Interviewer: What is the target, and where is the site?

Designer: It is a Uma2 family endonuclease from Chloroflexota, possibly just one domain of it. The site spans a helical stretch and neighbouring strands and loops. All structures and binding outcomes here come from computation, not measurement.

Interviewer: The target sequence is: MTTVSNKLMTAEELLKLPKGDGRRFELIRGVLIEKMPGGDPHSEAVVRTGTVLTVFSDDYDYGDVRSGEPGYRLDRDPDTVRAPDVAWFAPGRLIRGRPGFPELAPDLAVEVKSPGNSWPEVRTKAAMWLNYGSQQVWVADPPTATITIFRLNTAPVTLGEDDILDGGDLLPGFSTPVWRLFRRRR

The starting binder, a nanobody, is: QVQLQESGGGLVQPGGSLRLSCAASGSTGRFSIMGWYRQAPGKQREQVATIDLFGDIDYADSVKGRFTISRDNAKNTVYLQMNSLKPEDTAVYYCNARDEYEPGINFESWGQGTQVTVSS

Co-folded model of the target and the binder:
């Protein structure tokens, strides 16, 4: 992750940056950050996780799923605009079809760990989402095929490939074997 | 802009107790790590204790078993309960709050410090 400018930027200025050139940006307290590509295993885990959540939300008519493009304005003056790899919002949290950056954190943020990120970095990013109002953060780690679940005031819990990821009270009725987020059945 | 306000320092006899508080103002729950550092005259500032949002705590060896750190995430406040105080605990105690959301992007604030003096 690399800073691009020593001048603080607003979310409005971020929104005006060219789309479609392959470069992706976030703001952390007004500092423009370029996101690095995640690679193939990262991409597969993002799509698979988004898929199981989308199927759940559609089948149960419960909540909304977004991938990591729209960004969310978490704070102002200076502005913080970040996007998780996958976001899930409880019913009624999003206003559908509005342009710009929604001004809330998702109820569930999913981050897929890249090889270039250390666990302390990922733990800190999970804390950030919880600080801004997420109820849970899932961190998927493709090399180990694990999901780590983060909540405030609770030690993180790591689920292995053969464990069941249960939605609990947040996603009632959601359930999937963890391996499904990383691969087909063997 | 974030400001850290410490309170609770003072003069105490060996074996006594003090409770330090540090409240962050001008922010809304954005600090993932909060903690206490101290600096005695002529020495470098050293970490005393840190706590993150998950309750993960790191104590300096010299204070383990005597000091307890806690935080109230809703109030952006960190506390240090100091028991069994010794003369070597005499120092200025500084509150620290930081976010390290990305490598090379650090947001860190320090309090002005509060004096703790342990003497008979």

Numbering is sequential along each chain, with no antibody scheme. What does F54→Y do in the binder's CDR2?

Designer: Computed binding is essentially unchanged, so the start remains the incumbent, the best design so far. The start has no reliable pose to compare against. Y54 lies against target R123, A127, L130 and F150 and hydrogen bonds to the backbone of R123 and A127, yet this brings no clear gain.

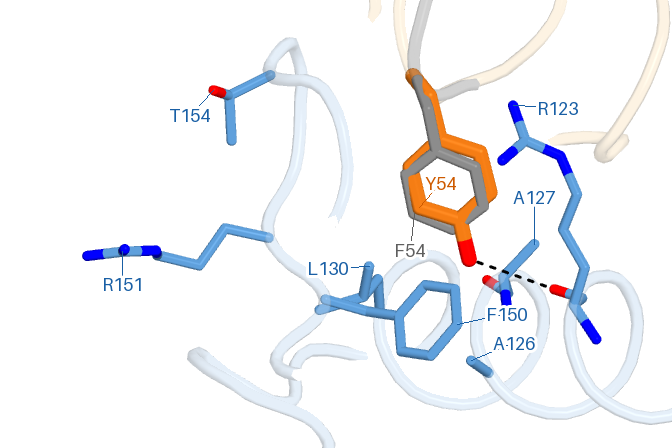
F54→Y near target R123, A127, L130 and F150, with the old side chain gray, the new one orange and target residues blue. The close-ups each come from a single predicted structure, whose polar contacts are dashed; the text follows the consensus of the predictions, so the two can differ.

Interviewer: And S32→E/F54→Y, which adds a CDR1 mutation?

Designer: Predicted affinity increases, and this variant becomes the incumbent. E32 hydrogen bonds to target T124 and rests against T124 and A127, while Y54 sits much as in the previous variant. Since tyrosine alone is neutral, the longer reach of glutamate probably makes the difference, though it may need Y54 alongside it.

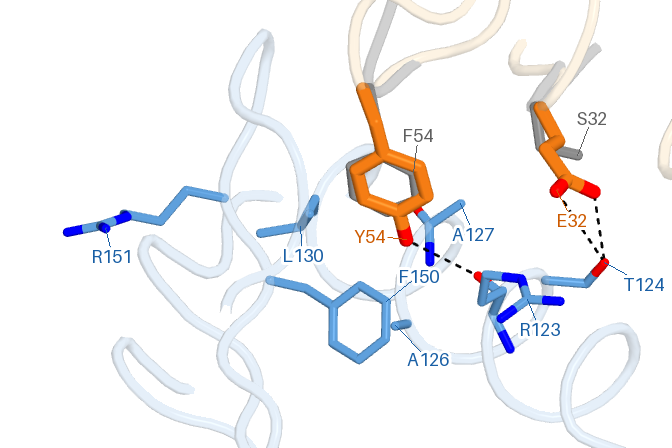
S32→E/F54→Y near target R123, T124, A127, L130 and F150.

Interviewer: What about D99→Y in CDR3?

Designer: The predicted effect is strongly negative. D99 forms a salt bridge with target R29, whereas the tyrosine variant cannot be placed with confidence. Losing the charge and adding a bulky ring could both contribute.

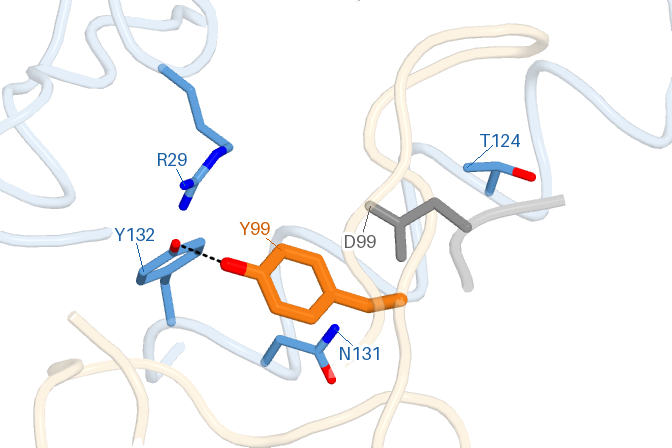
D99→Y near target R29, T124, N131 and Y132.

Interviewer: How does F107→M, also in CDR3, fare?

Designer: Computed binding stays about level, and the incumbent stands. F107 touches target I28 and R29; methionine keeps only R29. The pose shifts, giving binder D56 a salt bridge to target R123 but drawing binder Y101 off P120 and E121, so gains and losses may cancel.

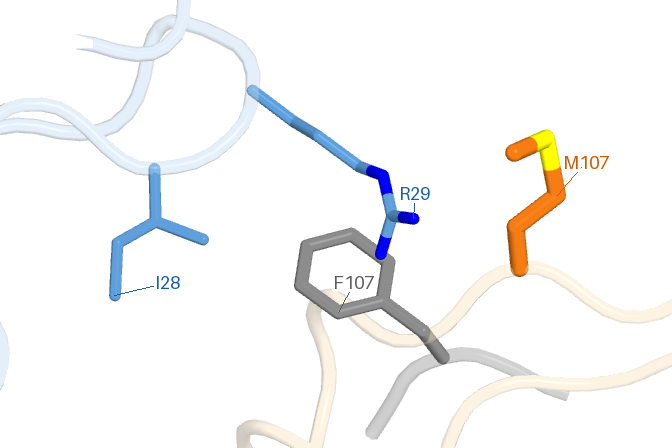
F107→M near target I28 and R29.

Interviewer: What happens with S27→W in CDR1?

Designer: Predicted affinity decreases. Serine only grazes target D75, while tryptophan lies against it. An acidic side chain is probably a poor partner for that large ring, and binder Y101 also loses its backbone hydrogen bond to target T124.

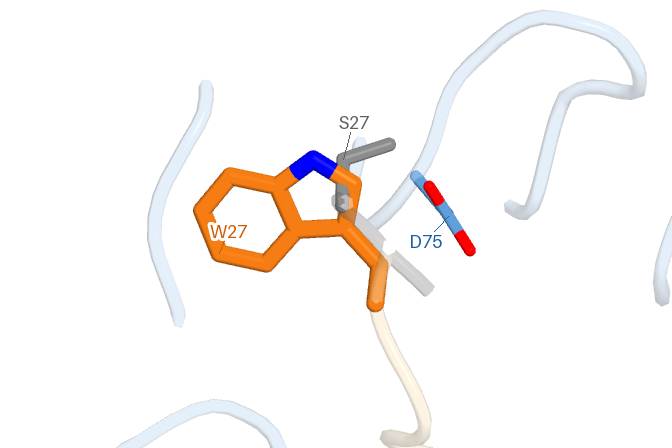
S27→W near target D75, with the old binder overlaid on the new pose.

Interviewer: And D99→Q?

Designer: Computed binding goes down. The salt bridge to target R29 gives way to a hydrogen bond with N131, the pose moves, and binder E32 loses its hold on target T124. Glutamine costs less than tyrosine, but both results suggest that a short, acidic side chain suits this spot.

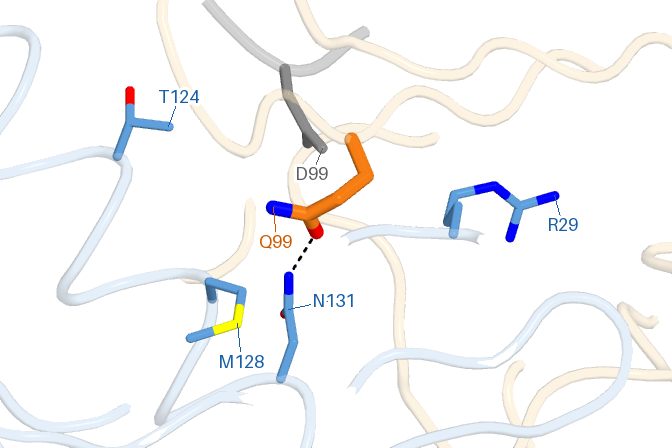
D99→Q near target R29, T124, M128 and N131.

Interviewer: What comes of R30→F/I105→W, in CDR1 and CDR3?

Designer: The pair has a negative predicted effect. Binder R30 lies along target N131 and Y132, with a backbone hydrogen bond to R29; phenylalanine engages only N131. W105 keeps isoleucine's contacts with target I28 and V31 and adds R29, but binder F107 comes off I28. Neither mutation can be blamed individually.

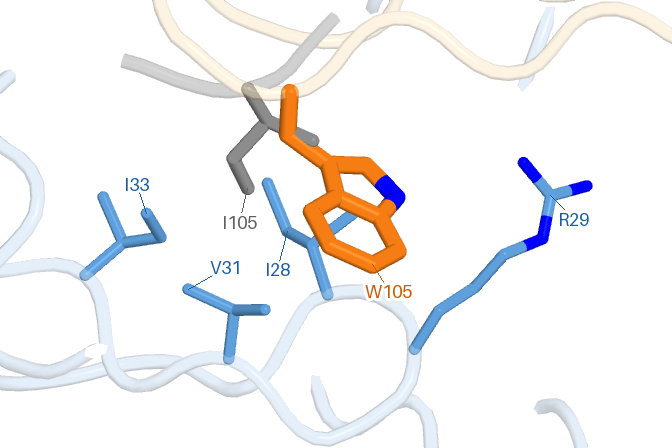
I105→W near target I28, R29, V31 and I33.

Interviewer: How about F107→L?

Designer: Here predicted affinity decreases. Like methionine, leucine keeps target R29 and loses I28. Its short, branched shape may cover the arginine less well, but the contacts don't explain why it fares worse than methionine.

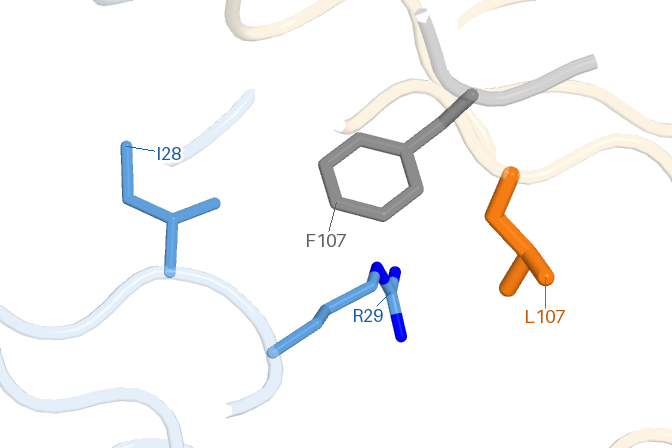
F107→L near target I28 and R29.

Interviewer: What does G29→R do in CDR1?

Designer: Computed binding goes up sharply, and this is the new incumbent. Glycine has no lasting contact, whereas the binder's new R29 forms a salt bridge with target D75 and both hydrogen bonds to and lies against Y132. The pose shifts, letting binder R30 hydrogen bond to the backbone of target L130 and N131. These gains apparently outweigh both the nearby positive charge of the target's own R29 and the loss of its salt bridge with binder D99.

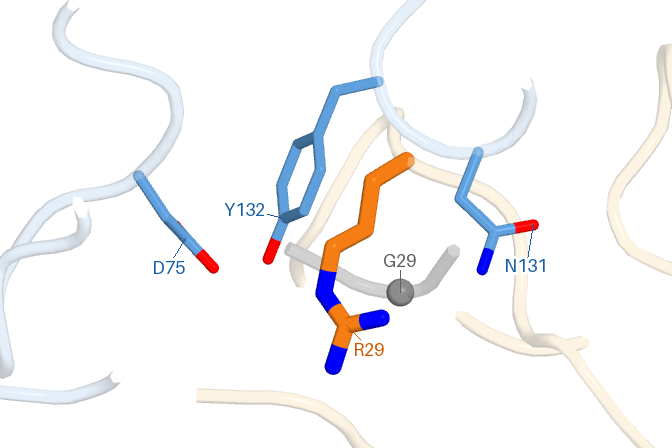
G29→R near target D75, N131 and Y132, with the old binder overlaid on the new pose.

Interviewer: And E100→Y in CDR3?

Designer: The predicted effect is neutral, so E100 stays. Either side chain merely brushes target T124, which probably explains why such different chemistry matters so little.

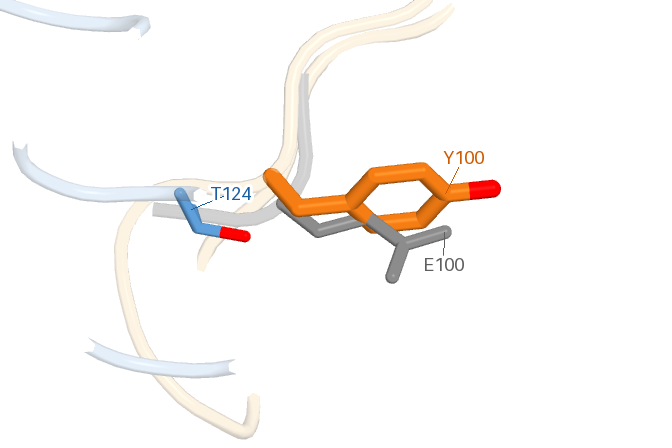
E100→Y near target T124.

Interviewer: What about I105→V?

Designer: Predicted affinity decreases steeply. In the incumbent, I105 touches target I28, R29, V31 and I33; valine, a carbon shorter, reaches only I28 and V31. Binder R29 also loses its salt bridge to target D75. Filling this largely hydrophobic patch may help hold the wider interface in place.

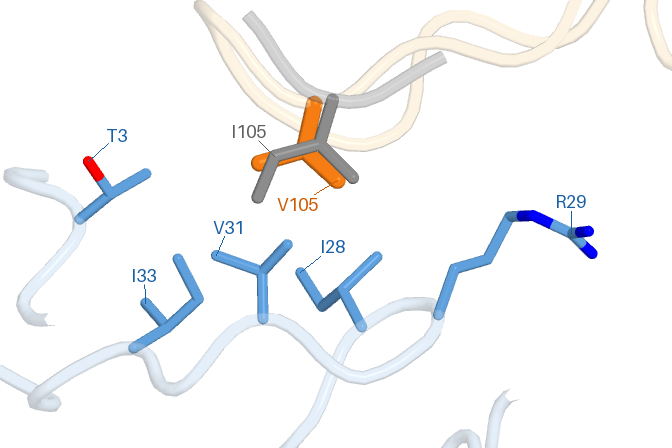
I105→V near target I28, R29, V31 and I33.

Interviewer: How does Y101→L/F107→W turn out?

Designer: Computed binding goes down a long way. Y101, in CDR3, lies against target I28, R29 and M128 and hydrogen bonds to Y132, while leucine retains only M128. W107 touches target R29, as phenylalanine does. The lost contacts cast suspicion on position 101, but this variant alone cannot separate the mutations.

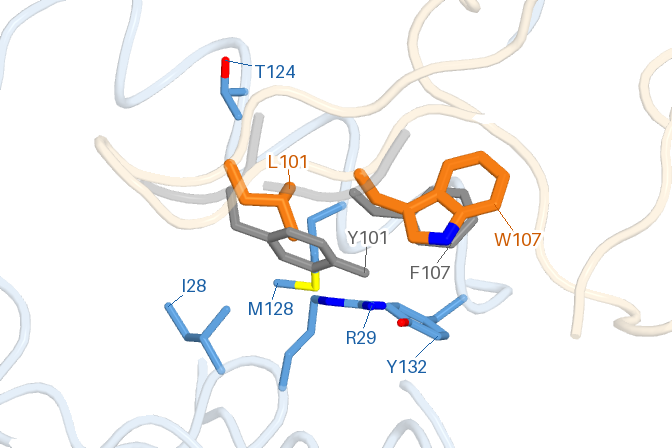
Y101→L/F107→W near target I28, R29, M128 and Y132.

Interviewer: And F107→W by itself?

Designer: The predicted effect is positive, making this the incumbent. The partner is still target R29, and binder I105 even loses its contact there, so the contacts don't explain the gain directly. A broader aromatic face may suit the arginine better. The result also implicates Y101→L in the previous drop, presumably through losing the ring and its hydroxyl.

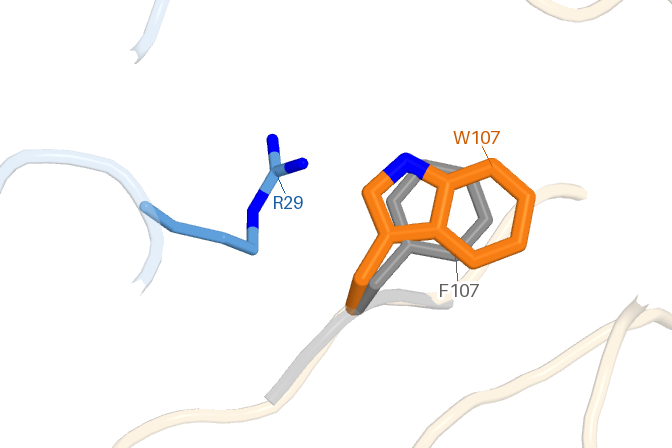
F107→W near target R29.

Interviewer: What if the binder takes R29→G?

Designer: There is a large decrease in predicted affinity. The salt bridge with target D75 disappears, and glycine only skims D75, N131 and Y132. Binder S27 picks up a hydrogen bond to D75, evidently no substitute. The reversal supports arginine as an anchor in the model.

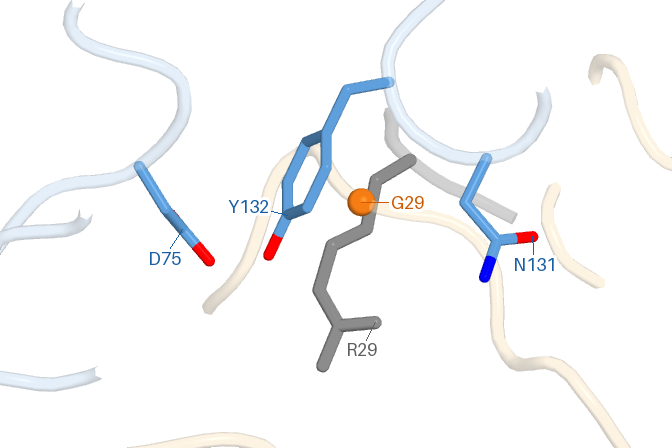
R29→G near target D75, N131 and Y132.

Interviewer: And R30→D/N106→P, in CDR1 and CDR3?

Designer: Their predicted effect is strongly negative. Aspartate stays beside target N131 but lacks arginine's hydrogen bond to the L130 backbone and its contact with L152. N106 only just reaches target R29, and proline has no persistent partner. Binder L53 and Y54 lose contacts too. The short acid, proline's constraint on the loop, or both could be responsible.

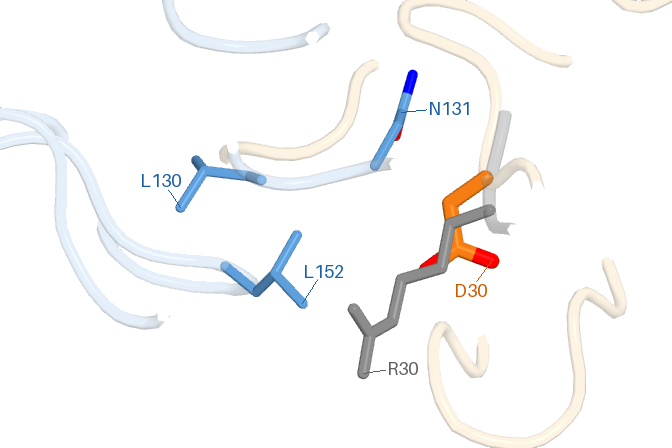
R30→D near target L130, N131 and L152.

Interviewer: Which design is best overall?

Designer: The one carrying G29→R/S32→E/F54→Y/F107→W. Its predicted affinity is far above that of the start, and its interface is modelled with confidence.

Its sequence is: QVQLQESGGGLVQPGGSLRLSCAASGSTRRFEIMGWYRQAPGKQREQVATIDLYGDIDYADSVKGRFTISRDNAKNTVYLQMNSLKPEDTAVYYCNARDEYEPGINWESWGQGTQVTVSS

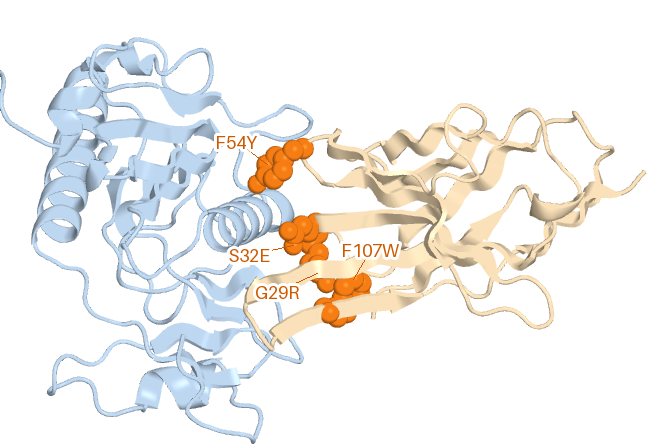
The final complex, with the target pale blue, the binder pale orange and side chains that differ from the start as orange spheres.

Interviewer: So what does this target want from a binder?

Designer: In CDR1, the predictions favor arginine at 29 for target D75 and Y132, and glutamate at 32 for T124. They also support keeping R30, which reaches the L130 backbone, though it is only ever changed alongside another residue.

In CDR2, L53 and Y54 cover the nonpolar surface around target A127 and L130 and make backbone hydrogen bonds with N153 and T154. D52 and D56 pair with target R123, and framework N73 hydrogen bonds to N153. Of these, only position 54 is varied.

In CDR3, the predictions favor aspartate at 99, now hydrogen bonded to target N131, and tyrosine at 101 for M128 and Y132. Isoleucine at 105 suits target I28, V31 and I33, and tryptophan at 107 suits R29. Binder E102 adds a salt bridge to target R82, while position 100 seems tolerant.

They argue against tryptophan at 27, glycine at 29, tyrosine or glutamine at 99, leucine at 101 or 107, and valine at 105, as well as the pairs R30→F/I105→W and R30→D/N106→P.